# A nanobody against a bacterial cysteine methyltransferase

The surface that this nanobody covered was a patchwork of short helical stretches and loops, with charged side chains lying among hydrophobic ones. It belonged to a cysteine methyltransferase from Bacteria candidate phyla, and the sequence here may be just one domain of that protein.

The target: MKDALARPIVLDLVGQIPKGKVSTYLEVAQAAGAHPRQVGRILHTNTNPERYPCHRVVHADGRTAAGYVFGGPGKQQARLKAEGVTFLGEKVKLRQYLFCFPLEKVKR

The starting nanobody: EVQLLESGGGLVQPGGSLRLSCAASGRLSGLRFMAWFRQAPGKERELVSEIYNDVVTYYADSVKGRFTISRDNSKNTLYLQMNSLKPEDTAVYYCNAIYATSNEYEDYWGQGTLVTVSS

Here is the predicted structure of the unmutated complex.
């Protein structure tokens, strides 16, 4: 699937992640039928962080994105902490904060 | 649903090594996390190490550099390689798995396997 076709799907999924939760590039990719690298590229183009809170998407190891488009990994970490997300060192505790997408987006 | 079976515990001298195994069976497609916990006598159960899908996400500071979590997907088996064992590693070790989808979040636990580190 080309990035342009995946973009509206990926952004819609990211918009579903609640405040105080996170998801991963892997979870978004699986729900969108896309590749994690495509999700990363698409979120790097995000111009509307209020509608599409891409700061709530982290790596599978819980690390923030080096290329977080709104000021890099330190800004992403600060935004997540302001939402009540706790870190162990530089990593989100995924066991506590992971949001999984509704089954309607992932074929039943 | 998901069943977990641990093995590999035993008595070992300080400085020795053990490898724990956890065989998973049942409905495995929704598993997100697998982990090793341990519980020493009189203490609360603590997280030792965790893997999310195929990515190691956690080691307790007390085990870093000595313990290695890994997974063999062809055998649906989680491992904990424990090197340079110390008396304070004595505990019952539990395999844990989390089944998580949009509507389900369920913990599964093994029976535990005892590791005793004693001179």
């Amino acid at each position: 699937m080309k990035d342009a076709l995946a973009r509206p799907i990926v952004l819609d999924l990211v918009g579903q992640i609640p405040k105080g939760k996170v998801s991963t590039y892997l979870e978004v990719a699986q729900a969108a039928g896309a590749h994690p690298r495509q999700v990363g590229r698409i979120l790097h183009t995000n111009t509307n962080p209020e509608r599409y809170p891409c700061h709530r998407v982290v790596h599978a190891d819980g690390r923030t994105a080096a290329g977080y488009v709104f000021g890099g990994p330190g800004k992403q970490q600060a935004r997540l902490k302001a939402e009540g997300v706790t870190f162990l060192g530089e990593k989100v505790k995924l066991r506590q904060y992971l949001f999984c997408f509704p089954l309607e987006k992932v074929k039943r | 649903e998901v069943q977990l079976l641990e093995s590999g515990g035993g008595l070992v001298q300080p400085g020795g090594s053990l490898r724990l195994s956890c065989a998973a069976s049942g409905r495995l497609s929704g598993l997100r996390f697998m982990a090793w916990f341990r519980q020493a006598p009189g203490k609360e159960r603590e997280l030792v190490s965790e893997i999310y899908n195929d990515v190691v996400t956690y080691y307790a500071d007390s085990v870093k550099g000595r313990f290695t979590i890994s997974r063999d997907n062809s055998k649906n088996t989680l491992y904990l390689q424990m090197n340079s064992l110390k008396p304070e590693d004595t505990a019952v070790y539990y395999c844990n798995a989390i089944y998580a989808t949009s509507n389900e979040y369920e913990d599964y636990w093994g029976q535990g396997t005892l590791v005793t580190v004693s001179s």

Residues are numbered sequentially along each chain, with no antibody numbering scheme. All the structures and outcomes that follow came from computation, and none was measured.

At the start, the binder's CDR1 and CDR2 lay against the target's Thr24, Leu26 and Glu27, and CDR2 extended to its Ala60, Asp61 and Leu88. All three CDRs and the framework residue Phe37 met the target stretch from Leu94 to Pro102. Each trial mutated the best design so far, which we will call the parent.

## Trial 1: V56H/N96Y

V56H/N96Y scored below the parent. In CDR2, Val56 had only grazed the target's Asp61, while Asn96 in CDR3 had hydrogen-bonded to the target's Arg95. The variant had no reliable pose, so we cannot read its contacts. A tyrosine may have been too bulky for the asparagine's place, but the histidine could also have been responsible.

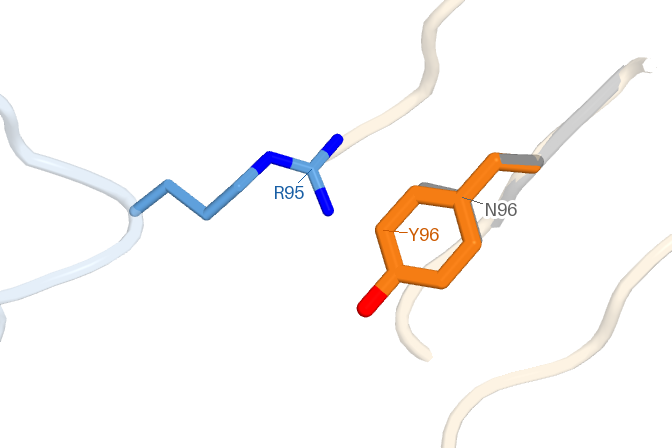
N96Y beside target Arg95, with the variant laid onto the parent's pose and the old side chain in gray, the new one in orange and the target in blue. The close-ups each come from a single predicted structure, whose polar contacts are dashed; the text counts only contacts that most of the models share.

## Trial 2: R32Q/V55K

With R32Q/V55K, the modelled interaction got weaker. Arg32 in CDR1 had formed a salt bridge with the target's Glu27, and Val55 in CDR2 had rested against the target's Ala60 and Asp61. Again the binder could not be placed with confidence. Glutamine cannot supply arginine's charge, and lysine is a poor imitation of a compact valine, so either mutation might have mattered.

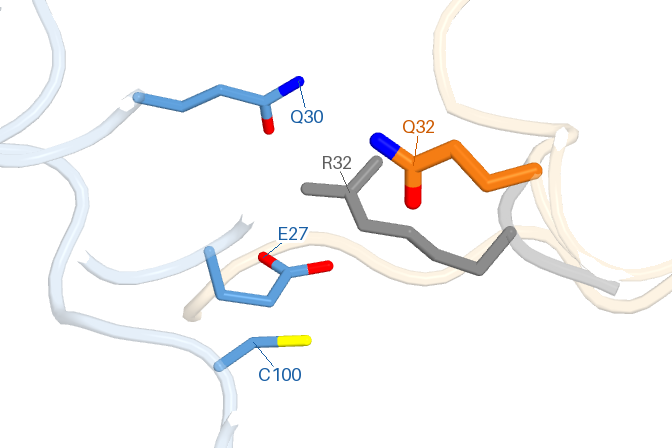
R32Q near target Glu27, Gln30 and Cys100, with the variant laid onto the parent's pose.

## Trial 3: I98V/A100V

I98V/A100V scored far above the parent and replaced it. Within CDR3, the shorter Val98 gave up most of the isoleucine's contact with target Arg95, while Val100 packed against target Cys100, which alanine had hardly reached.

Nearby, the binder's Asn103 gained packing against target Phe99 and its Tyr105 gained a hydrogen bond to the backbone of target Leu98, although its Ser102 left target Pro102. The loop seems to have settled into a better fit, with the credit belonging to the pair.

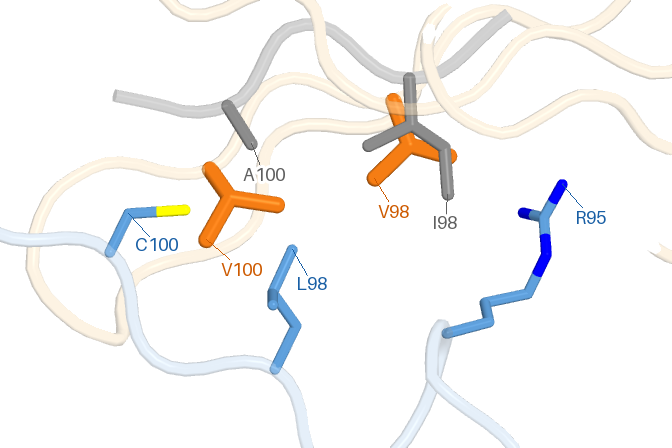
A100V and I98V with target Arg95, Leu98 and Cys100.

## Trial 4: N53R

The single mutation N53R strengthened the modelled interaction and was carried forward. Asn53 in CDR2 had leaned on the target's Leu26. Arginine instead made a salt bridge with target Glu27 and a hydrogen bond to target Gln30. Its length and charge suited that polar face of the helix, though this trial could not tell us which property helped.

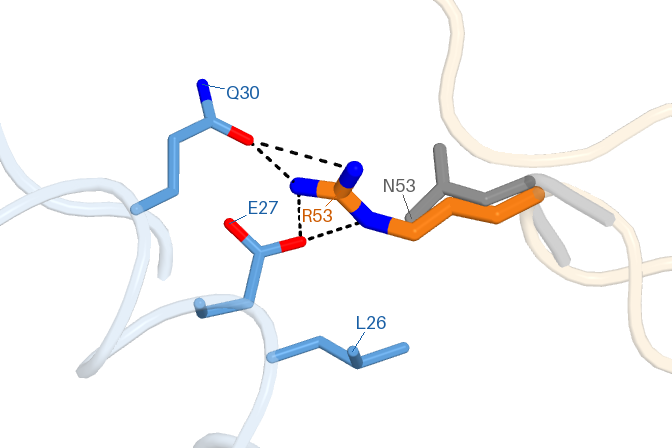
N53R with target Leu26, Glu27 and Gln30.

## Trial 5: R53S/N96Q

R53S/N96Q came in below the parent. Serine at binder position 53 lost the links to target Glu27 and Gln30 and only brushed target Leu26. Gln96 kept the hydrogen bond that asparagine had made to target Arg95. The visible loss was therefore at position 53, although the longer glutamine may have carried a cost of its own.

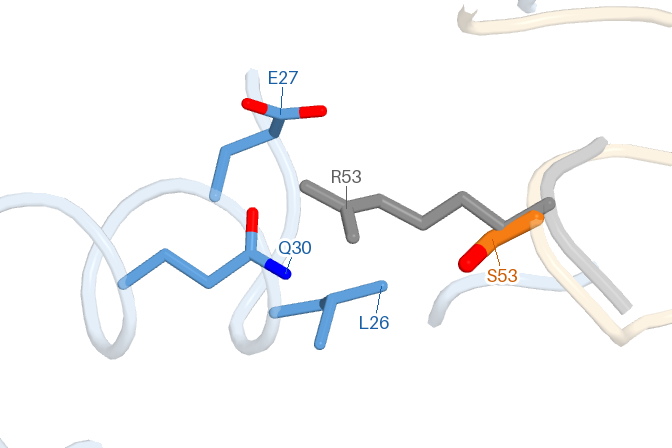
R53S with target Leu26, Glu27 and Gln30.

## Trial 6: T57Y/N103T

The modelled interaction weakened with T57Y/N103T. Thr57 in CDR2 had scarcely touched the target, whereas tyrosine packed against its Asp61, Gly62 and Leu94 and made hydrogen bonds involving the backbone along its Lys91, Val92 and Leu94. The binder's Asp107 also gained a salt bridge to target Arg95.

Against all this, Thr103 in CDR3 lost the asparagine's contact with target Phe99. The contacts did not readily explain the result, and a richer interface was no guarantee of a higher score.

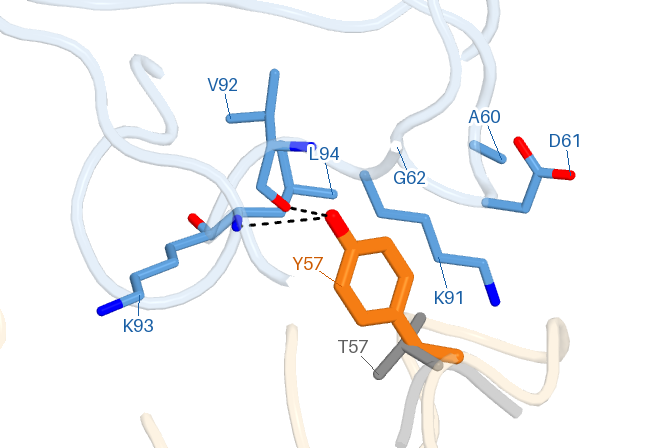
T57Y with target Ala60, Asp61, Gly62 and the stretch from Lys91 to Leu94.

## Trial 7: R32Q/Y105F

R32Q/Y105F fell far below the parent. By now the binder's Arg32 lay against target Leu98 and Cys100 as well as pairing with Glu27, and its Tyr105 bonded to the backbone of target Leu98. The mutations removed a charge and a hydroxyl, and no dependable pose emerged. R32Q had now appeared twice in such a variant, which cast suspicion on it without isolating it.

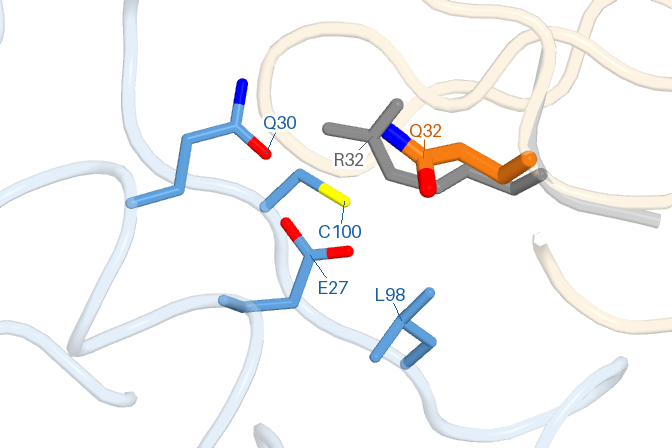
R32Q with target Glu27, Gln30, Leu98 and Cys100.

## Trial 8: F33M/Y105W

F33M/Y105W gave a weaker modelled interaction. In CDR1, Met33 touched the same target residues as phenylalanine had: Leu94, Arg95 and Leu98. In CDR3, Trp105 traded the hydrogen bond to the target backbone for packing against Arg95.

The binder's Arg32 slipped off target Leu98, while its Arg53 gained target Leu26 and its Asp107 paired with target Arg95. Perhaps these gains could not repay the lost hydrogen bond, or a flexible methionine filled the space less well than a ring.

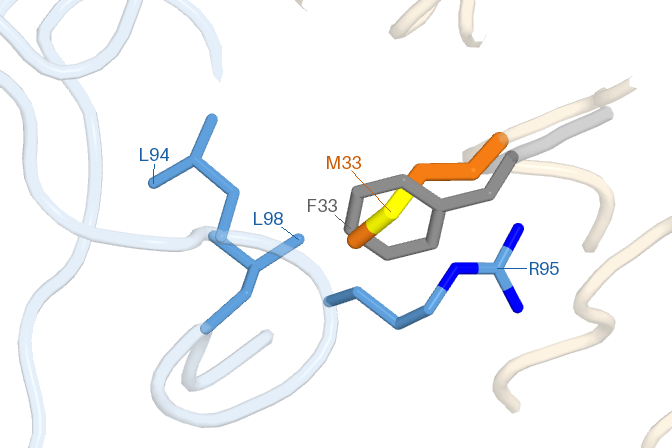
F33M with target Leu94, Arg95 and Leu98.

## Trial 9: V98D/N103F

For V98D/N103F, the score was far below the parent's. Asp98 formed a salt bridge with target Arg95, which valine had only skimmed, and Phe103 sat against target Pro102 where asparagine had met Phe99. The binder's Arg53 picked up target Leu26, but its Tyr58 left target Leu88 and its Tyr105 lost the backbone hydrogen bond.

Moving a carboxylate out of water is costly, and that may have cancelled the benefit of the salt bridge. The phenylalanine might equally have disturbed CDR3.

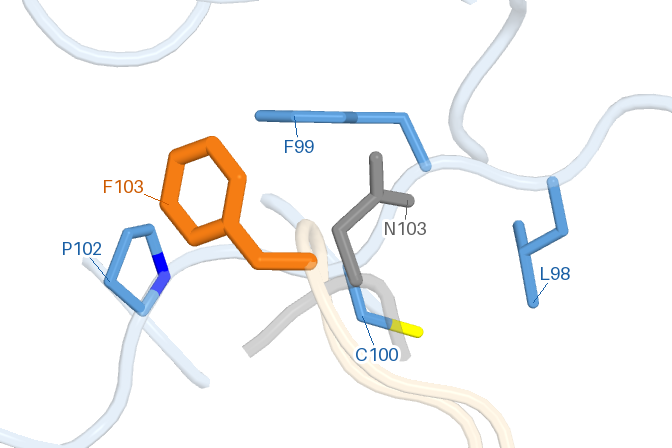
N103F with target Leu98, Phe99, Cys100 and Pro102.

## Trial 10: E50L/N96L

E50L/N96L made the modelled interaction much weaker. Both binder residues had been polar partners of target Arg95, Glu50 in CDR2 through a salt bridge and Asn96 through a hydrogen bond. With leucines in their place, the pose was uncertain. A plausible reading is that the arginine's charged tip was left without the partners it needed.

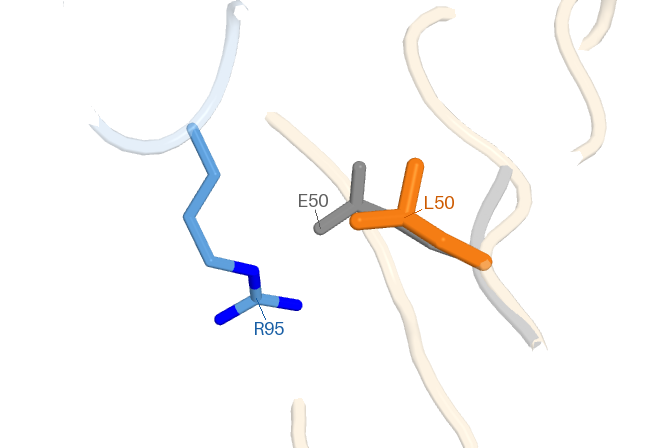
E50L beside target Arg95, with the variant laid onto the parent's pose.

## Trial 11: V98M/Y105R

V98M/Y105R scored above the parent and took its place. Met98 restored packing against target Arg95. Arg105 kept a hydrogen bond to the backbone of target Leu98 and added one to that of Arg95, despite coming close to the like charge of target Lys21.

The binder's Asp107 also paired with target Arg95, and its Ser102 took over from Asn103 against target Phe99. Arginine is a good donor to backbone carbonyls, which, together with the methionine's packing, may have outweighed the repulsion.

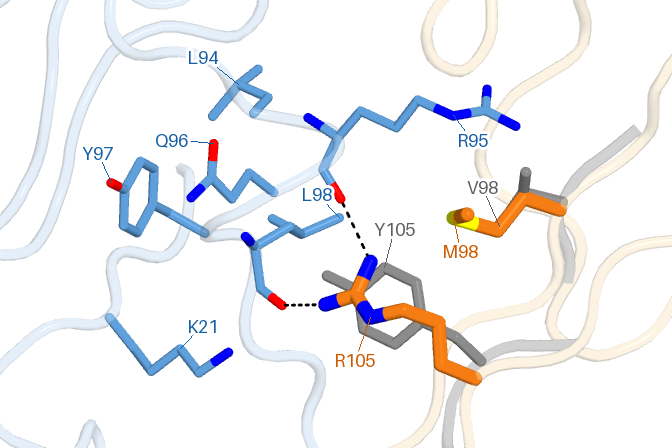
Y105R and V98M with target Lys21 and the stretch from Leu94 to Leu98.

## Trial 12: T57D/N96Y

A much weaker modelled interaction followed T57D/N96Y. Asp57 lost the threonine's faint contact with target Ala60 and Asp61, possibly repelled by the latter. Tyr96 packed against target Arg95 in place of the hydrogen bond, and the binder's Phe37 and Asp107 both lost hold of that arginine. The ring may have crowded its neighbours, which would also fit trial 1.

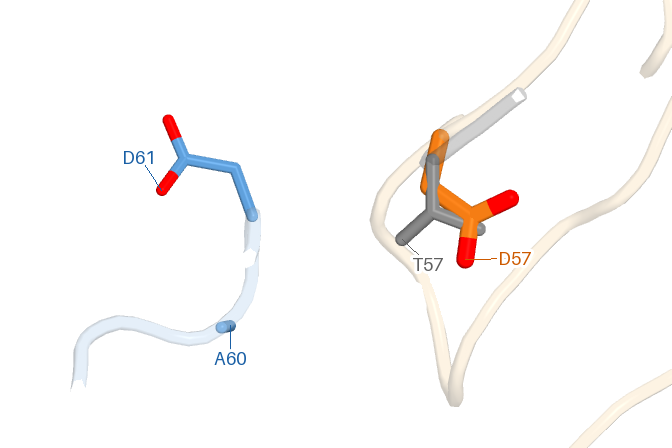
T57D with target Ala60 and Asp61.

## Trial 13: L31I/T57I

L31I/T57I scored about level with the parent, which stayed in place. Neither leucine nor isoleucine at position 31 of CDR1 made lasting contact with the target. Ile57 packed against target Asp61 where threonine had barely reached, but a hydrocarbon side chain probably had little to gain beside a carboxylate.

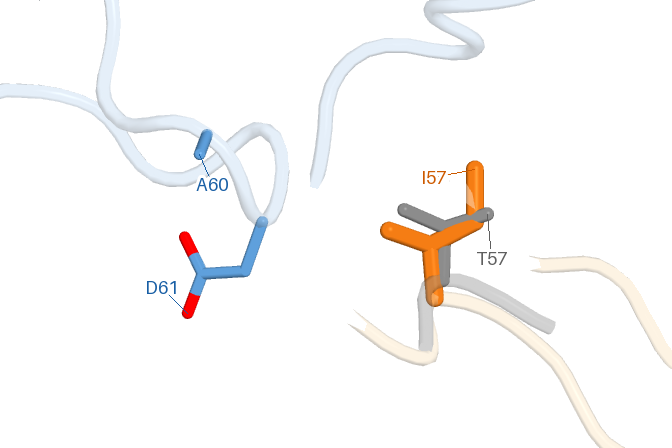
T57I with target Ala60 and Asp61.

## Trial 14: F33V/V55T

With F33V/V55T, the score dropped below the parent's. Val33 still met target Arg95 but no longer reached Leu94 or Leu98. Thr55, similar in shape to valine, kept the contacts with target Ala60 and Asp61. The lost hydrophobic packing at position 33 was the likelier cause, though the new hydroxyl at 55 was not tested alone.

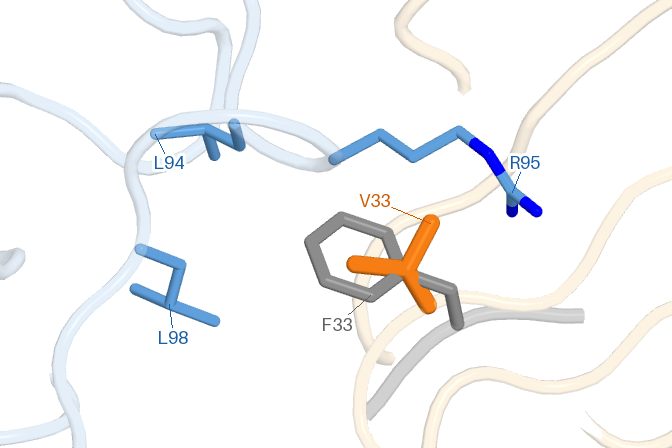
F33V with target Leu94, Arg95 and Leu98.

## Trial 15: R32M/Y52R

R32M/Y52R weakened the modelled interaction sharply. Met32 kept none of the arginine's contacts. Tyr52 in CDR2 had hydrogen-bonded to target Thr24 and Glu27 and packed against Thr24, Ala60, Leu94 and Leu98; arginine there made a salt bridge with Glu27 but kept only the packing on Leu98.

The pose shifted, and the binder's Ser102 came away from target Phe99. Supplying the positive charge from another position apparently did not make up for what the two original side chains had done.

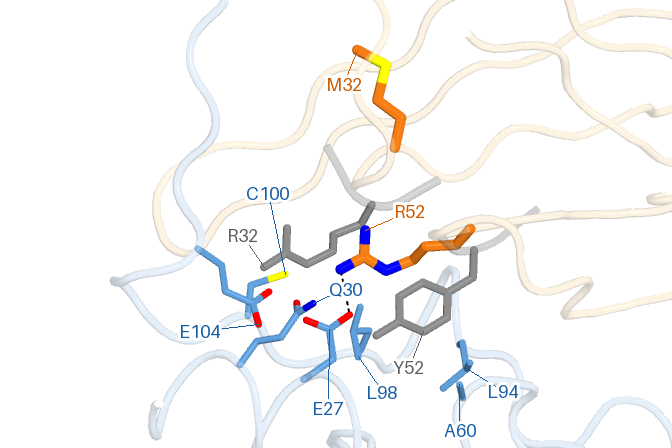
Y52R and R32M with target Glu27, Gln30, Ala60, Leu94, Leu98 and Cys100.

## Trial 16: Y99R/S102A

Y99R/S102A scored above the parent and was carried forward. Position 99 of CDR3 made no steady contact with the target before or after. Ala102, like serine, packed against target Phe99 and Pro102 and shared a backbone-to-backbone hydrogen bond with Cys100. These unchanged contacts did not explain the gain, although dropping a hydroxyl beside nonpolar residues could have helped.

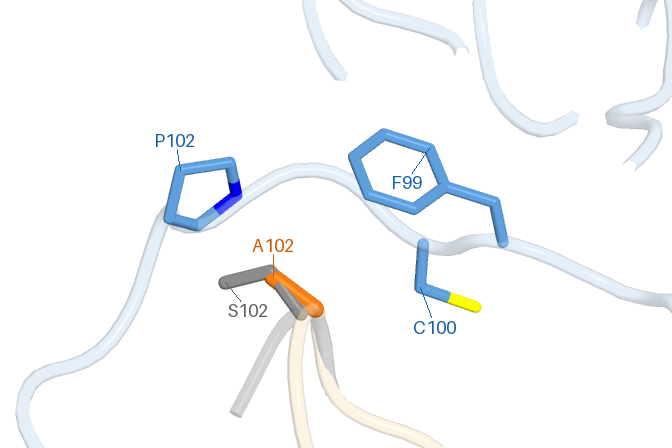
S102A with target Phe99, Cys100 and Pro102.

## Trial 17: R53L

R53L left the modelled interaction essentially unchanged, and the parent was retained. Arg53 had packed against target Leu26 and bonded to Glu27 and Gln30, yet leucine did about as well while only grazing Leu26 and Glu27. So the salt bridge was dispensable in this parent. Side-chain size may have mattered more than charge, which would fit the results with asparagine and serine, but the contacts offered little support for that.

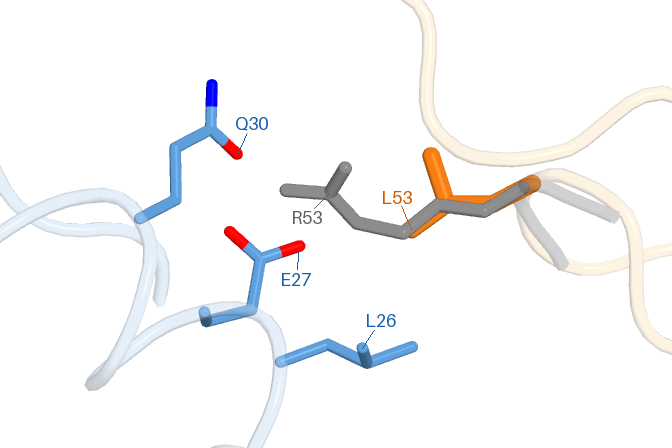
R53L with target Leu26, Glu27 and Gln30.

## Trial 18: R32G

On its own, R32G scored far below the parent. Glycine lost the salt bridge to target Glu27 and the packing against target Leu98 and Cys100, and it may also have loosened CDR1. Here position 32 was finally isolated. Since variants with glutamine or methionine had also scored lower, the arginine's combination of reach and charge was probably what suited this site.

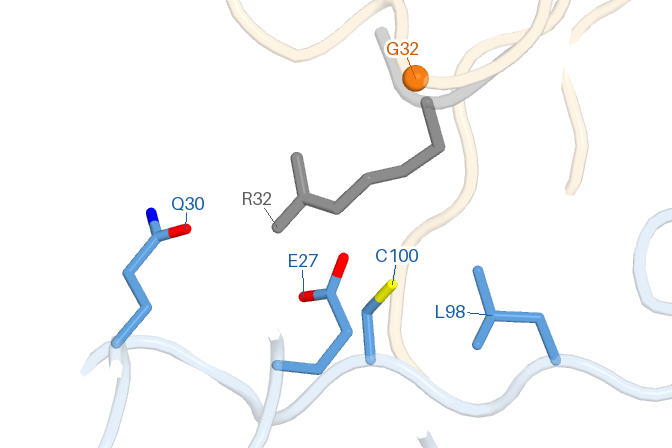
R32G with target Glu27, Gln30, Leu98 and Cys100.

## Trial 19: Y58W/V100E

The modelled interaction became far weaker with Y58W/V100E. Trp58 in CDR2 lost the tyrosine's contact with target Leu88. Glu100 still lay against target Cys100, but put a charge where valine had been nonpolar. The binder's Arg32, Phe37 and Ala102 also lost their packing on target Leu98, Arg95 and Phe99, respectively. Either mutation could have unsettled the fit.

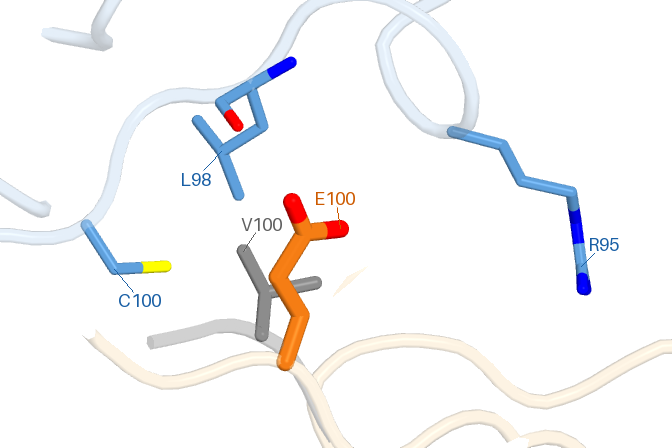
V100E with target Arg95, Leu98 and Cys100.

## What the target wants

The best design was the one from trial 16, carrying N53R/I98M/Y99R/A100V/S102A/Y105R relative to the start. It scored far above the starting nanobody, and its interface was predicted with confidence.

Its sequence: EVQLLESGGGLVQPGGSLRLSCAASGRLSGLRFMAWFRQAPGKERELVSEIYRDVVTYYADSVKGRFTISRDNSKNTLYLQMNSLKPEDTAVYYCNAMRVTANEREDYWGQGTLVTVSS

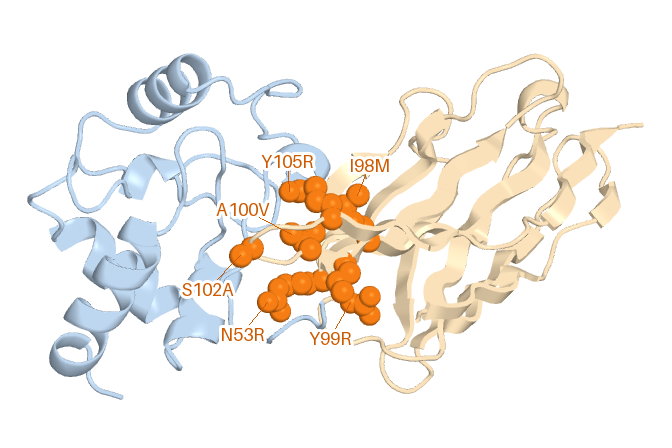
The whole final complex, with the target in pale blue, the binder in pale orange and the side chains that differ from the start as orange spheres.

The predictions favored a binder that surrounded target Arg95, with Glu50, Asn96 and Asp107 as polar partners and Phe33, Phe37 and Met98 as packing. They also favored Arg32 and Tyr52, which each bonded to target Glu27 while covering hydrophobic surface around target Leu98. The evidence for Arg32 was the most direct, since most other positions were changed only in pairs. Binder position 53 was more permissive, with arginine and leucine scoring alike.

In CDR3, the higher-scoring designs had small nonpolar side chains at 100 and 102, against the target's Cys100, Phe99 and Pro102, and a hydrogen-bond donor at 105 for the target backbone. In CDR2, they kept Val55 against target Ala60 and Asp61, and Tyr58 against target Leu88.

The predictions argued against replacing Arg32. More tentatively, they argued against stripping polar partners from target Arg95, adding bulk at binder position 96, giving up the rings at 33 and 52, or placing acids at 57, 98 or 100. Above all, they favored keeping the existing network intact, because a new salt bridge or extra packing did not reliably bring a stronger modelled interaction.